Researcher: The target is the DUF1364 domain-containing protein from Ralstonia mannitolilytica.

Target sequence: MTYRDRKLLSVIHELPCMNCGIHGMTQAAHRNEGKGMGIKTSDALVAALCVDCHRELDSGKNWLREERRDFWNRMYVKTMQQLIERGLIEVAK

Starting minibinder: MSEEETLPLRIKFPGMEGYISIEVSDSSEDEEDLAELVDQLDEDTLEALFEVFGLDTEEGEYVSSKKVLAKVLKLFVKKQKELEEEE

Modelled complex:
């Protein structure tokens, strides 16, 4: 984990929840946090979810594995959009 | 018939030295075009992109990861075109 990962995670915490829109409670939700093998993924490449939505993703009782993956993927794409629009992830010419 | 030129899409994450370069057709704009591009990438390139973007690299997850990658690439292409218009 590099210093710049911490800066990106700081921005994630300031975003609204990509699912419910609440500010001030946003966490970085890593893909496959329960697998243990996702440690090599950049900590900066996460879904921005509030505490409650993050908890539902991790331990919601009514979700199939495919449903959790699809939900995380949608939240990840929304998070990426925000990072790009804010210029944190840059597109060079 | 159709001549498609590619342009480098250059993406820089925080803390990264240099950038990631992905060749994208000049005419690629919608998700279906980018899904086709993703399907044409070789496995080594595809897995490297999955790792960079934090997407699942397990064999059973490739379809889902490819779909997400195409959506993310669409966001970057849109941003690239916006920057070109600012010149």
């Amino acid at each position: 984990m590099t210093y710049r990962d911490r800066k990106l995670l700081s921005v994630i915490h300031e975003l609204p929840c990509m699912n419910c829109g609440i500010h001030g409670m946003t966490q970085a939700a890593h893909r496959n946090e329960g697998k243990g093998m996702g440690i090599k993924t950049s900590d900066a490449l996460v879904a921005a979810l509030c505490v409650d939505c993050h908890r539902e993703l991790d331990s919601g009782k009514n979700w199939l594995r495919e449903e959790r993956r699809d939900f995380w993927n949608r939240m990840y794409v929304k998070t990426m959009q925000q990072l790009i629009e804010r210029g944190l992830i840059e597109v060079a010419k | 018939m159709s001549e498609e030129e590619t342009l480098p899409l250059r993406i820089k994450f925080p803390g990264m030295e240099g950038y990631i370069s992905i060749e994208v057709s000049d005419s690629s704009e919608d998700e279906e075009d980018l899904a086709e591009l993703v399907d044409q990438l070789d496995e080594d390139t595809l897995e490297a992109l999955f790792e960079v973007f934090g997407l699942d690299t397990e064999e059973g997850e490739y379809v889902s990861s490819k779909k997400v990658l195409a959506k993310v690439l669409k966001l970057f292409v849109k941003k690239q075109k916006e920057l070109e218009e600012e010149e």

Everything said here about structures and binding is computed, not measured.

What does p.Gly15Glu + p.Glu61Asp do in the first trial?

Modeller: The calculation has no real preference, so the starting design remains the baseline. Binder loop residue Glu15 gains hydrogen bonds involving target Asp5, Arg6 and Lys7, but brings a negative charge near Asp5. Binder Asp61 loses the salt bridges to target Arg65 and Arg69 and sits near acidic Glu33. Gains and losses may cancel.

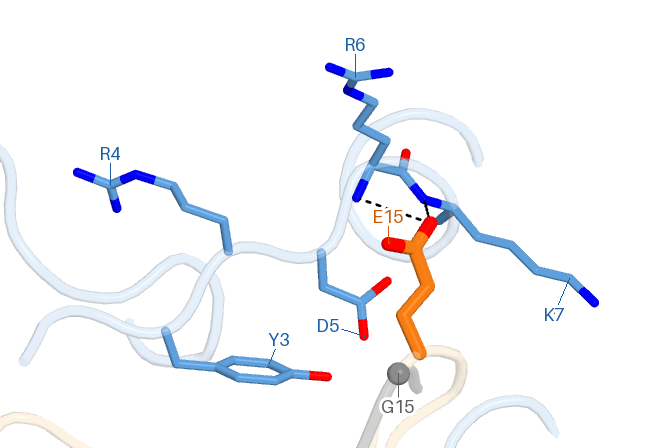
The p.Gly15Glu edit beside target Asp5, Arg6 and Lys7, with the old side chain in gray, the new in orange and target residues in blue. Each close-up shows one of several predicted models, with close polar atoms joined by dashes; the description keeps to bonds found in a majority of the models.

Researcher: How about p.Arg10Met + p.Leu75Met?

Modeller: It comes out about level, and the baseline stays. On the binder's first strand, Met10 gives up target Lys93 but keeps the backbone hydrogen bond to Ala92, which needs no particular side chain. In the binder's third helix, Met75 trades target Ile84 for Val77 while still touching Met80 and Gln81.

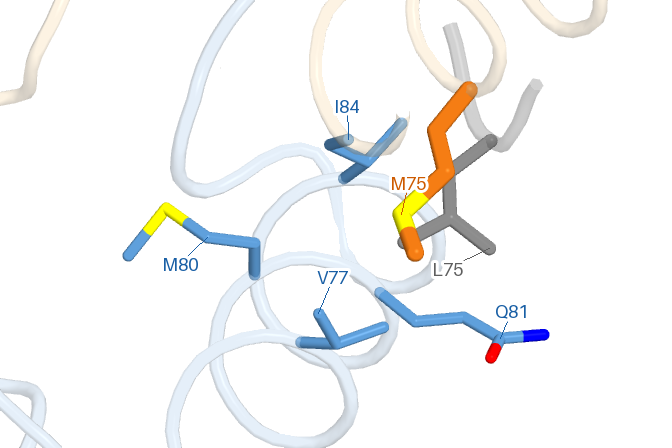
The p.Leu75Met edit among target Val77, Met80, Gln81 and Ile84.

Researcher: And p.Arg10Ile + p.Gly15Arg + p.Phe53Tyr?

Modeller: The calculation strongly disfavors it, so it is dropped. No reliable binding arrangement emerges, leaving no new contacts to interpret. In the baseline, binder Arg10 pairs with target Ala92, Gly15 grazes Arg4, and the backbone of Phe53, in the second helix, bonds to Tyr76. Any of the edits could be responsible.

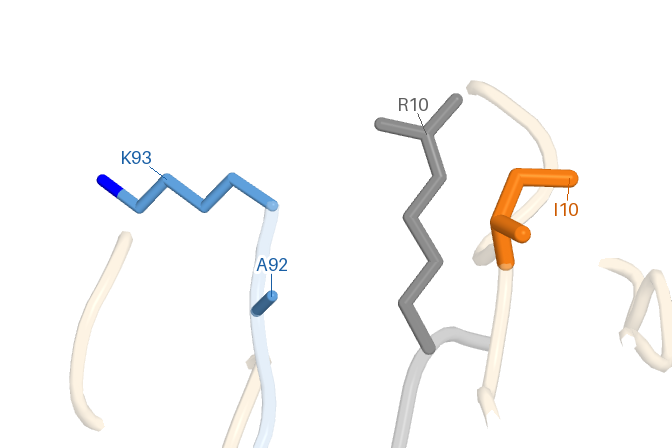
The p.Arg10Ile edit laid onto the baseline pose, near target Ala92 and Lys93.

Researcher: What happens with p.Ile11Val + p.Glu61Arg + p.Lys79Ile?

Modeller: This is disfavored and set aside. The binder shifts, and reversing its charge at position 61 removes the salt bridges to target Arg65 and Arg69. Binder Ile79 keeps target Ile84 but loses Val91, perhaps lacking lysine's reach. Binder Val11, like the isoleucine before it, hardly meets the target.

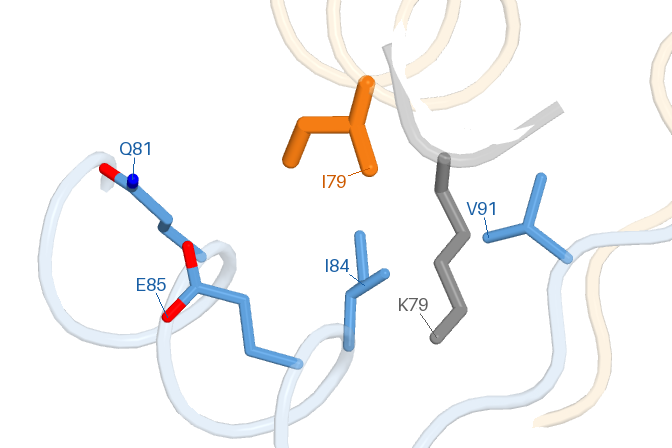
The p.Lys79Ile edit near target Ile84 and Val91.

Researcher: What about p.Lys12Asp + p.Val72Leu?

Modeller: It is neither favored nor disfavored, so nothing carries forward. Binder Asp12 keeps its backbone bond to target Glu90 and gains a salt bridge to Arg4, but puts like charges together at Glu90. The larger binder Leu72 adds target Tyr76 and Val77 to its Met80 contact, with no net benefit for the pair.

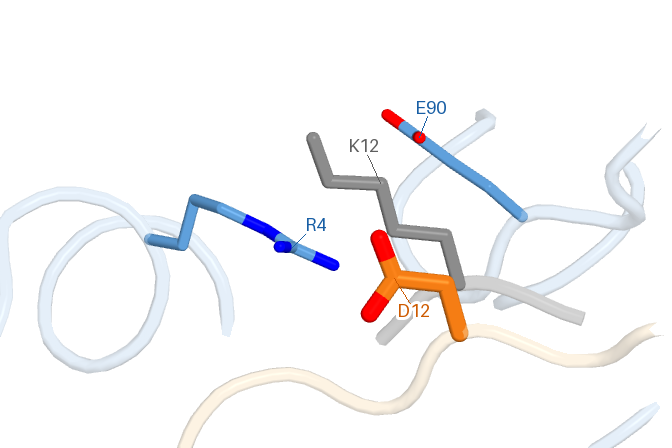
The p.Lys12Asp edit with target Arg4 and Glu90.

Researcher: How does p.Gly54Leu + p.Lys79Met + p.Glu87Tyr fare?

Modeller: It is heavily disfavored, and the baseline holds. The binder has no dependable placement. Its loop residue Gly54 lies close to target Leu45 and Trp72, where leucine might crowd. The edits also remove binder Glu87's salt bridge to target Lys93 and replace Lys79, which rests on Ile84 and Val91, so the cause is unresolved.

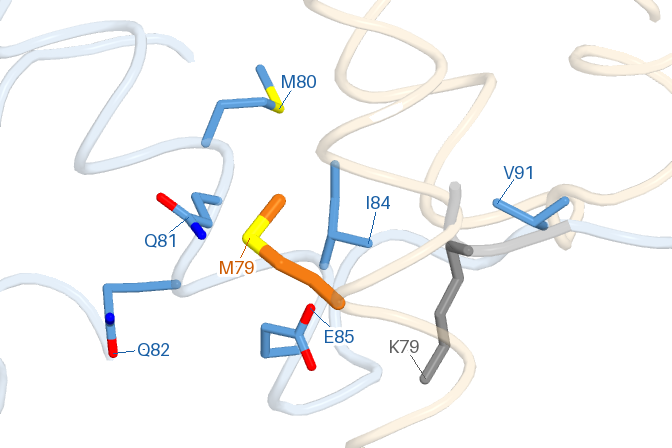
The p.Lys79Met edit laid onto the baseline pose, near target Ile84, Glu85 and Val91.

Researcher: And p.Glu31Ile + p.Gln80Lys?

Modeller: The calculation favors this pair, which becomes the baseline. Binder position 80, in the third helix, moves from target Val91 to Lys93, while loop position 31 makes no lasting contact before or after. Elsewhere, binder Ile11 gains target Val91, and Phe13 gains Leu8 and Met80. That added nonpolar packing may help, though neither edit can take the credit alone.

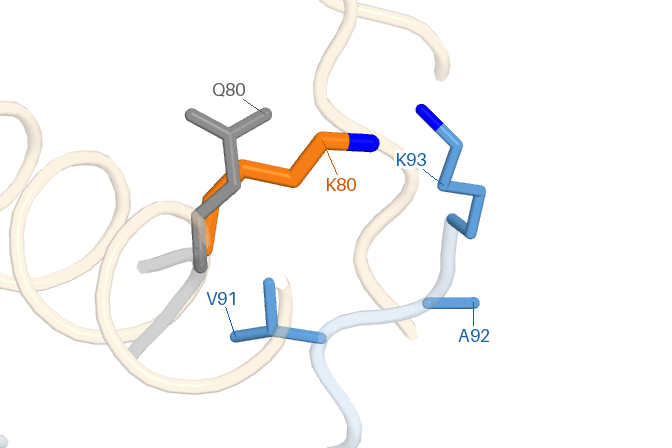
The p.Gln80Lys edit beside target Val91, Ala92 and Lys93.

Researcher: What does p.Phe53Tyr + p.Leu75Met give?

Modeller: A design strongly disfavored by the calculation, and not kept. Its position on the target is uncertain. Baseline Phe53 sits against target Ala44 and Met80, a nonpolar patch that may not accommodate a hydroxyl. Binder Met75 is tolerated in the second trial, so suspicion falls on the tyrosine, although that trial has a different baseline.

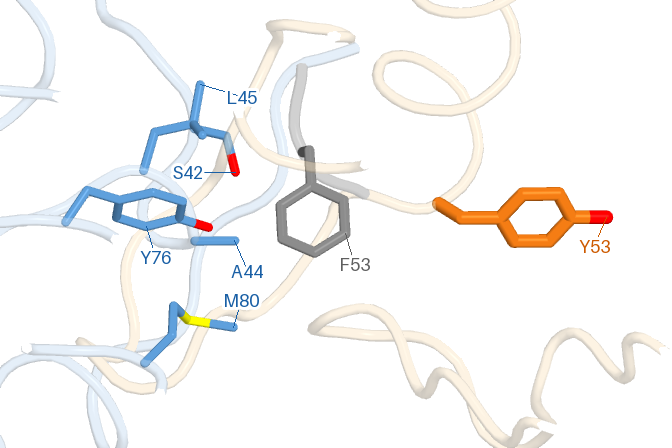
The p.Phe53Tyr edit laid onto the baseline pose, near target Ala44, Tyr76 and Met80.

Researcher: How about p.Pro14Trp + p.Phe53Ile + p.Lys80Gln?

Modeller: This too is heavily disfavored and discarded, with no trustworthy pose. Binder Pro14 nestles against target Lys7, Leu8 and Leu88, and tryptophan would add bulk while removing proline's rigidity. Binder Ile53 replaces the flat ring beside target Met80, and Gln80 undoes an accepted edit. Their effects cannot be separated.

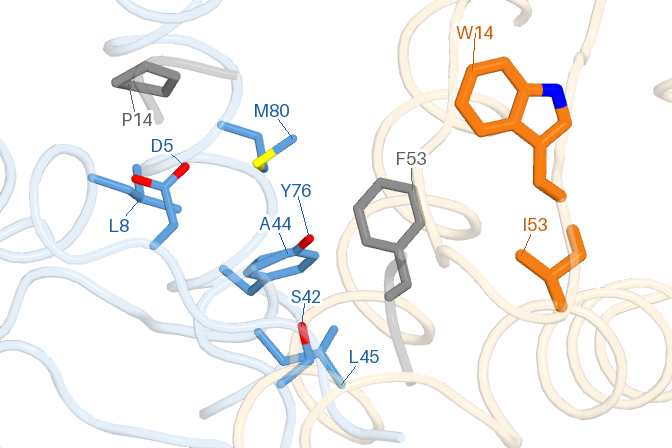
The p.Pro14Trp + p.Phe53Ile edits laid onto the baseline pose, near target Leu8, Ala44 and Met80.

Researcher: What about p.Asp56Pro + p.Ser64Glu + p.Phe76Ala?

Modeller: These are favored, and all three enter the baseline. Binder loop residue Pro56 touches target Arg31, where aspartate had no stable contact. In the binder's third helix, Glu64 loses serine's hydrogen bond to that arginine, and Ala76 only brushes target Ile84 and Val91, which the phenylalanine covered. Meanwhile, binder Lys79 gains a hydrogen bond to target Glu85's backbone, and Glu87 a salt bridge to Lys93. The helix may settle differently without the ring, but no edit is tested alone.

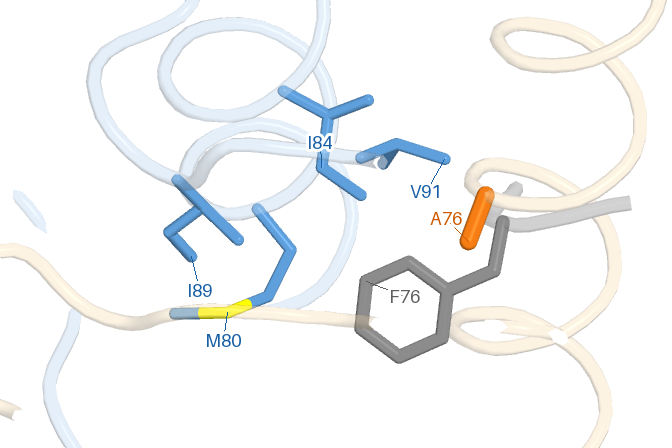
The p.Phe76Ala edit facing target Met80, Ile84, Ile89 and Val91.

Researcher: And p.Arg10Glu + p.Glu87Gln?

Modeller: The calculation is essentially indifferent, so the baseline stands. Binder Glu10 holds target Ala92 just as arginine does, consistent with a backbone role. Binder Gln87 loses the salt bridge to target Lys93, suggesting that this charge pair is dispensable.

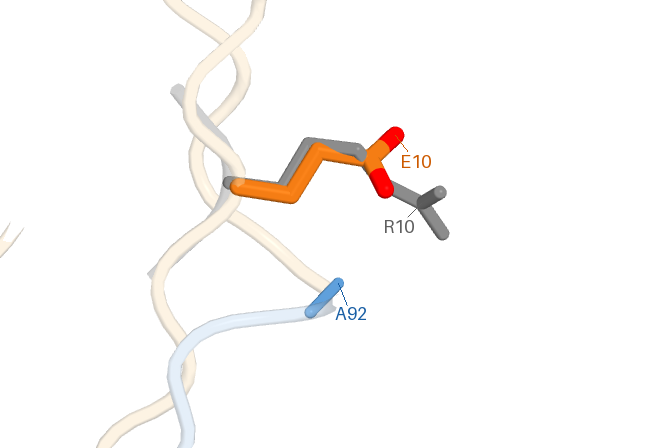
The p.Arg10Glu edit beside target Ala92.

Researcher: How does p.Tyr19Pro + p.Val52Ala + p.Lys74Arg do?

Modeller: It is disfavored and left behind. Binder Pro19 loses tyrosine's hydrogen bond to target Glu90 and its packing against Glu90 and Ala92. In the binder's second helix, Ala52 loses valine's contact with target Tyr3 and the backbone bond to Ser42. Either loss could matter, whereas binder position 74 has no lasting target contact with either side chain.

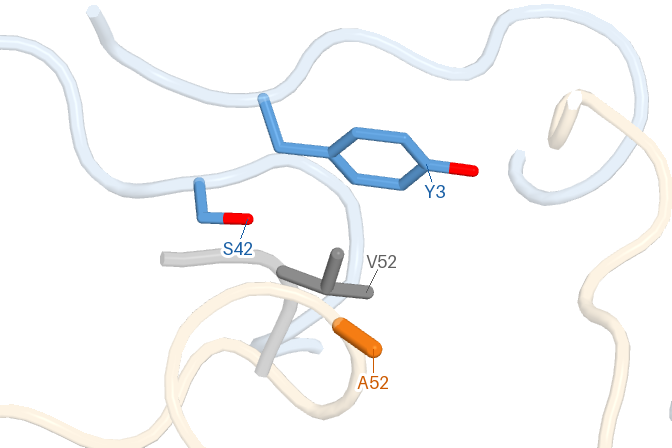
The p.Val52Ala edit near target Tyr3 and Ser42.

Researcher: What about p.Arg10Glu + p.Glu36Arg + p.Val52Ala?

Modeller: The calculation disfavors it, leaving the baseline in place. Binder Glu10 keeps target Ala92, and position 36, in the first helix, has no stable target contact either way. Binder Ala52 again loses target Tyr3 and Ser42, and binder Leu55 again loses target Leu45. The repetition suggests valine's bulk helps seat this region.

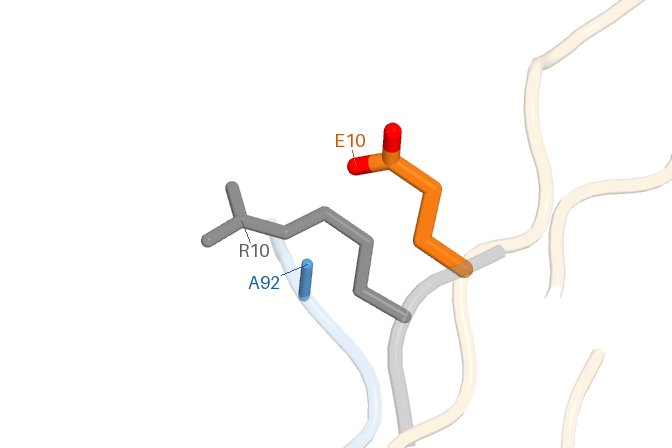
The p.Arg10Glu edit next to target Ala92.

Researcher: And p.Gly15Leu + p.Leu83Ala?

Modeller: Strongly disfavored, so neither is kept. No convincing complex is predicted. Baseline Gly15 bonds through its backbone to target Asp5, while binder Leu83 only skims target Val91 and Lys93. Leucine may suit the loop poorly, but glutamate is tolerated there in the first trial, so size alone is an insufficient explanation.

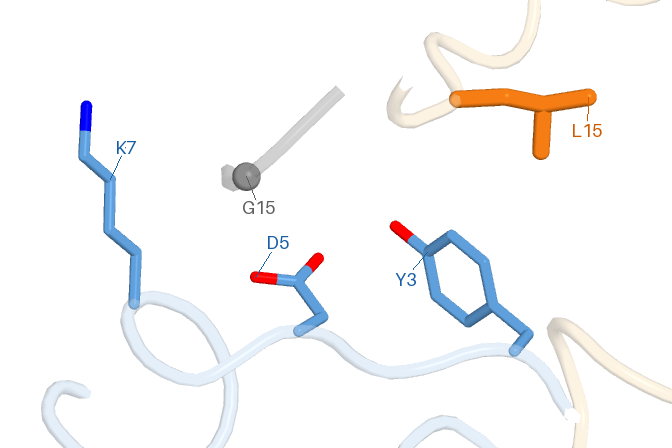
The p.Gly15Leu edit laid onto the baseline pose, near target Tyr3, Asp5 and Lys7.

Researcher: What happens with p.Leu9Ala + p.Ile11Leu?

Modeller: The calculation disfavors it by a wide margin, and it is dropped. Binder Leu11 actually packs more closely against target Ile89 and Val91, position 9 remains marginal, and binder Lys79 loses its bond to target Glu85. These contacts hardly explain so large a drop. Both strand residues may support the binder's own fold.

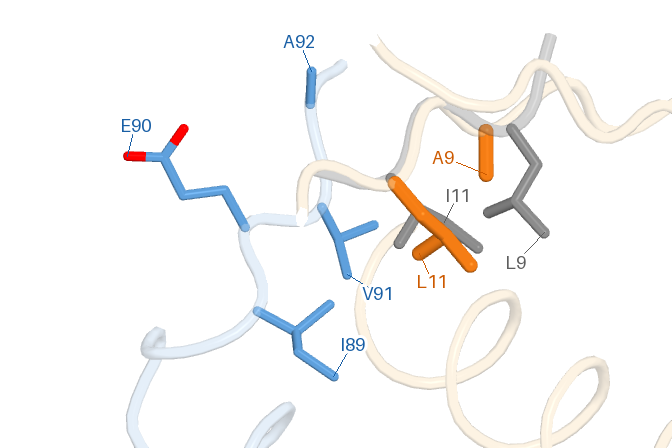
The p.Leu9Ala + p.Ile11Leu edits along target Ile89, Glu90, Val91 and Ala92.

Researcher: How about p.Arg10Glu + p.Lys12Arg + p.Lys78Arg?

Modeller: The result is about even, and the baseline is unchanged. Binder Arg12 adds packing and a salt bridge to its backbone bond with target Glu90, a good chemical match that brings this combination no clear gain. Binder Glu10 keeps target Ala92, and helix position 78 still makes no lasting target contact.

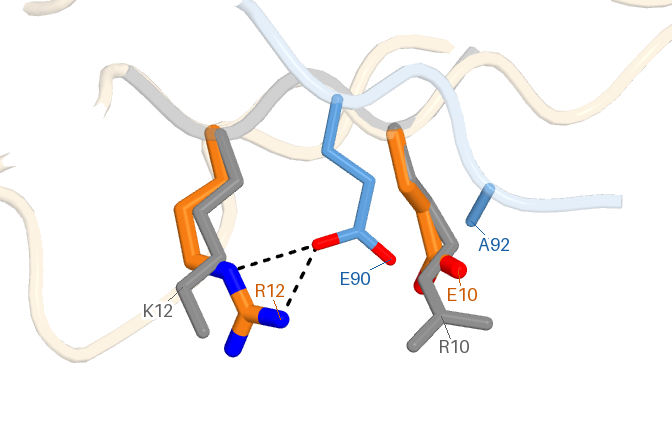
The p.Arg10Glu + p.Lys12Arg edits beside target Glu90 and Ala92.

Researcher: And p.Lys12Arg + p.Phe13Leu + p.Glu87Gln?

Modeller: This is favored by the calculation and becomes the baseline. Binder Arg12 again forms its salt bridge with target Glu90, and Gln87 touches Lys93 without one. Binder loop residue Leu13 keeps target Ile89 but exchanges Leu8 and Ala44 for Tyr3. The other two edits each appear in level trials, hinting that the smaller leucine fits better, but both of those trials include p.Arg10Glu, so its effect is not isolated.

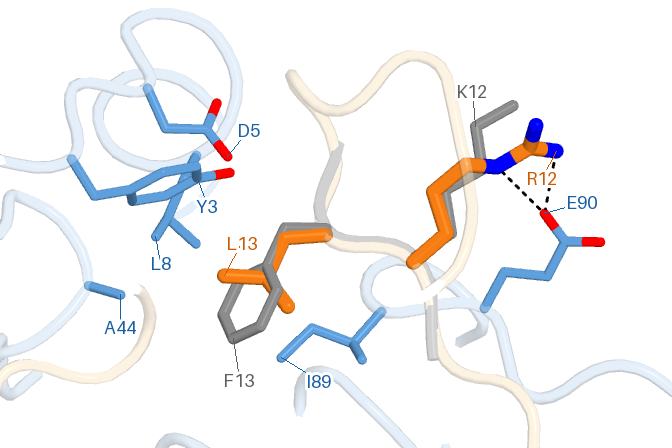
The p.Lys12Arg + p.Phe13Leu edits among target Tyr3, Leu8, Ala44, Ile89 and Glu90.

Researcher: Which design is best overall?

Modeller: That one, which is strongly favored over the start and has a confidently predicted interface. It carries p.Lys12Arg + p.Phe13Leu + p.Glu31Ile + p.Asp56Pro + p.Ser64Glu + p.Phe76Ala + p.Gln80Lys + p.Glu87Gln.

Final sequence: MSEEETLPLRIRLPGMEGYISIEVSDSSEDIEDLAELVDQLDEDTLEALFEVFGLPTEEGEYVESKKVLAKVLKLAVKKKKELEEEQ

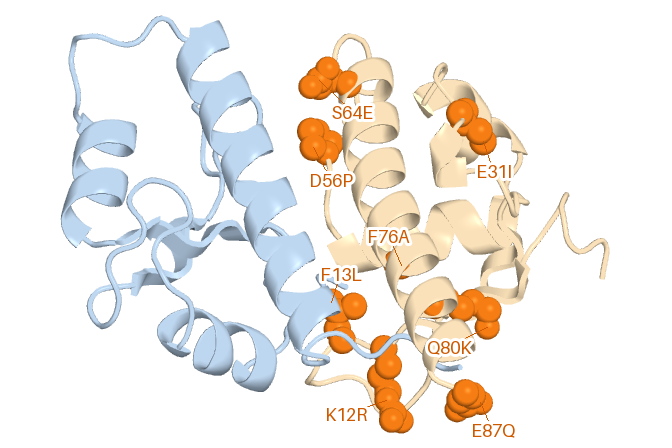
The whole final complex, with the target pale blue, the binder pale orange and side chains that differ from the start as orange spheres.

Researcher: What does this target want from a binder?

Modeller: The predictions favor backbone pairing from binder positions 10 and 12 to target Ala92 and Glu90. Position 10 accepts varied side chains, while Arg12 and Tyr19 complement Glu90. In the adjoining loop, the favored design has compact residues: Leu13 against target Tyr3 and Ile89, Pro14 against Leu8 and Leu88, and Gly15 beside Asp5.

The rest is largely nonpolar. Binder Val52 meets target Tyr3, Phe53 and Val72 meet Met80, and Leu55 and Val68 meet Tyr76. Binder Lys79 offers a long chain for target Ile84 and Val91 and a hydrogen bond to Glu85's backbone, while binder Pro56 and acidic Glu61 engage target Arg31. Alanine suffices at binder position 76.

The predictions argue against shrinking binder Val52, replacing Phe53 or Lys79, or disturbing Leu9 and Ile11, although each warning comes from combined edits. Extra contacts or salt bridges alone do not reliably improve predicted binding.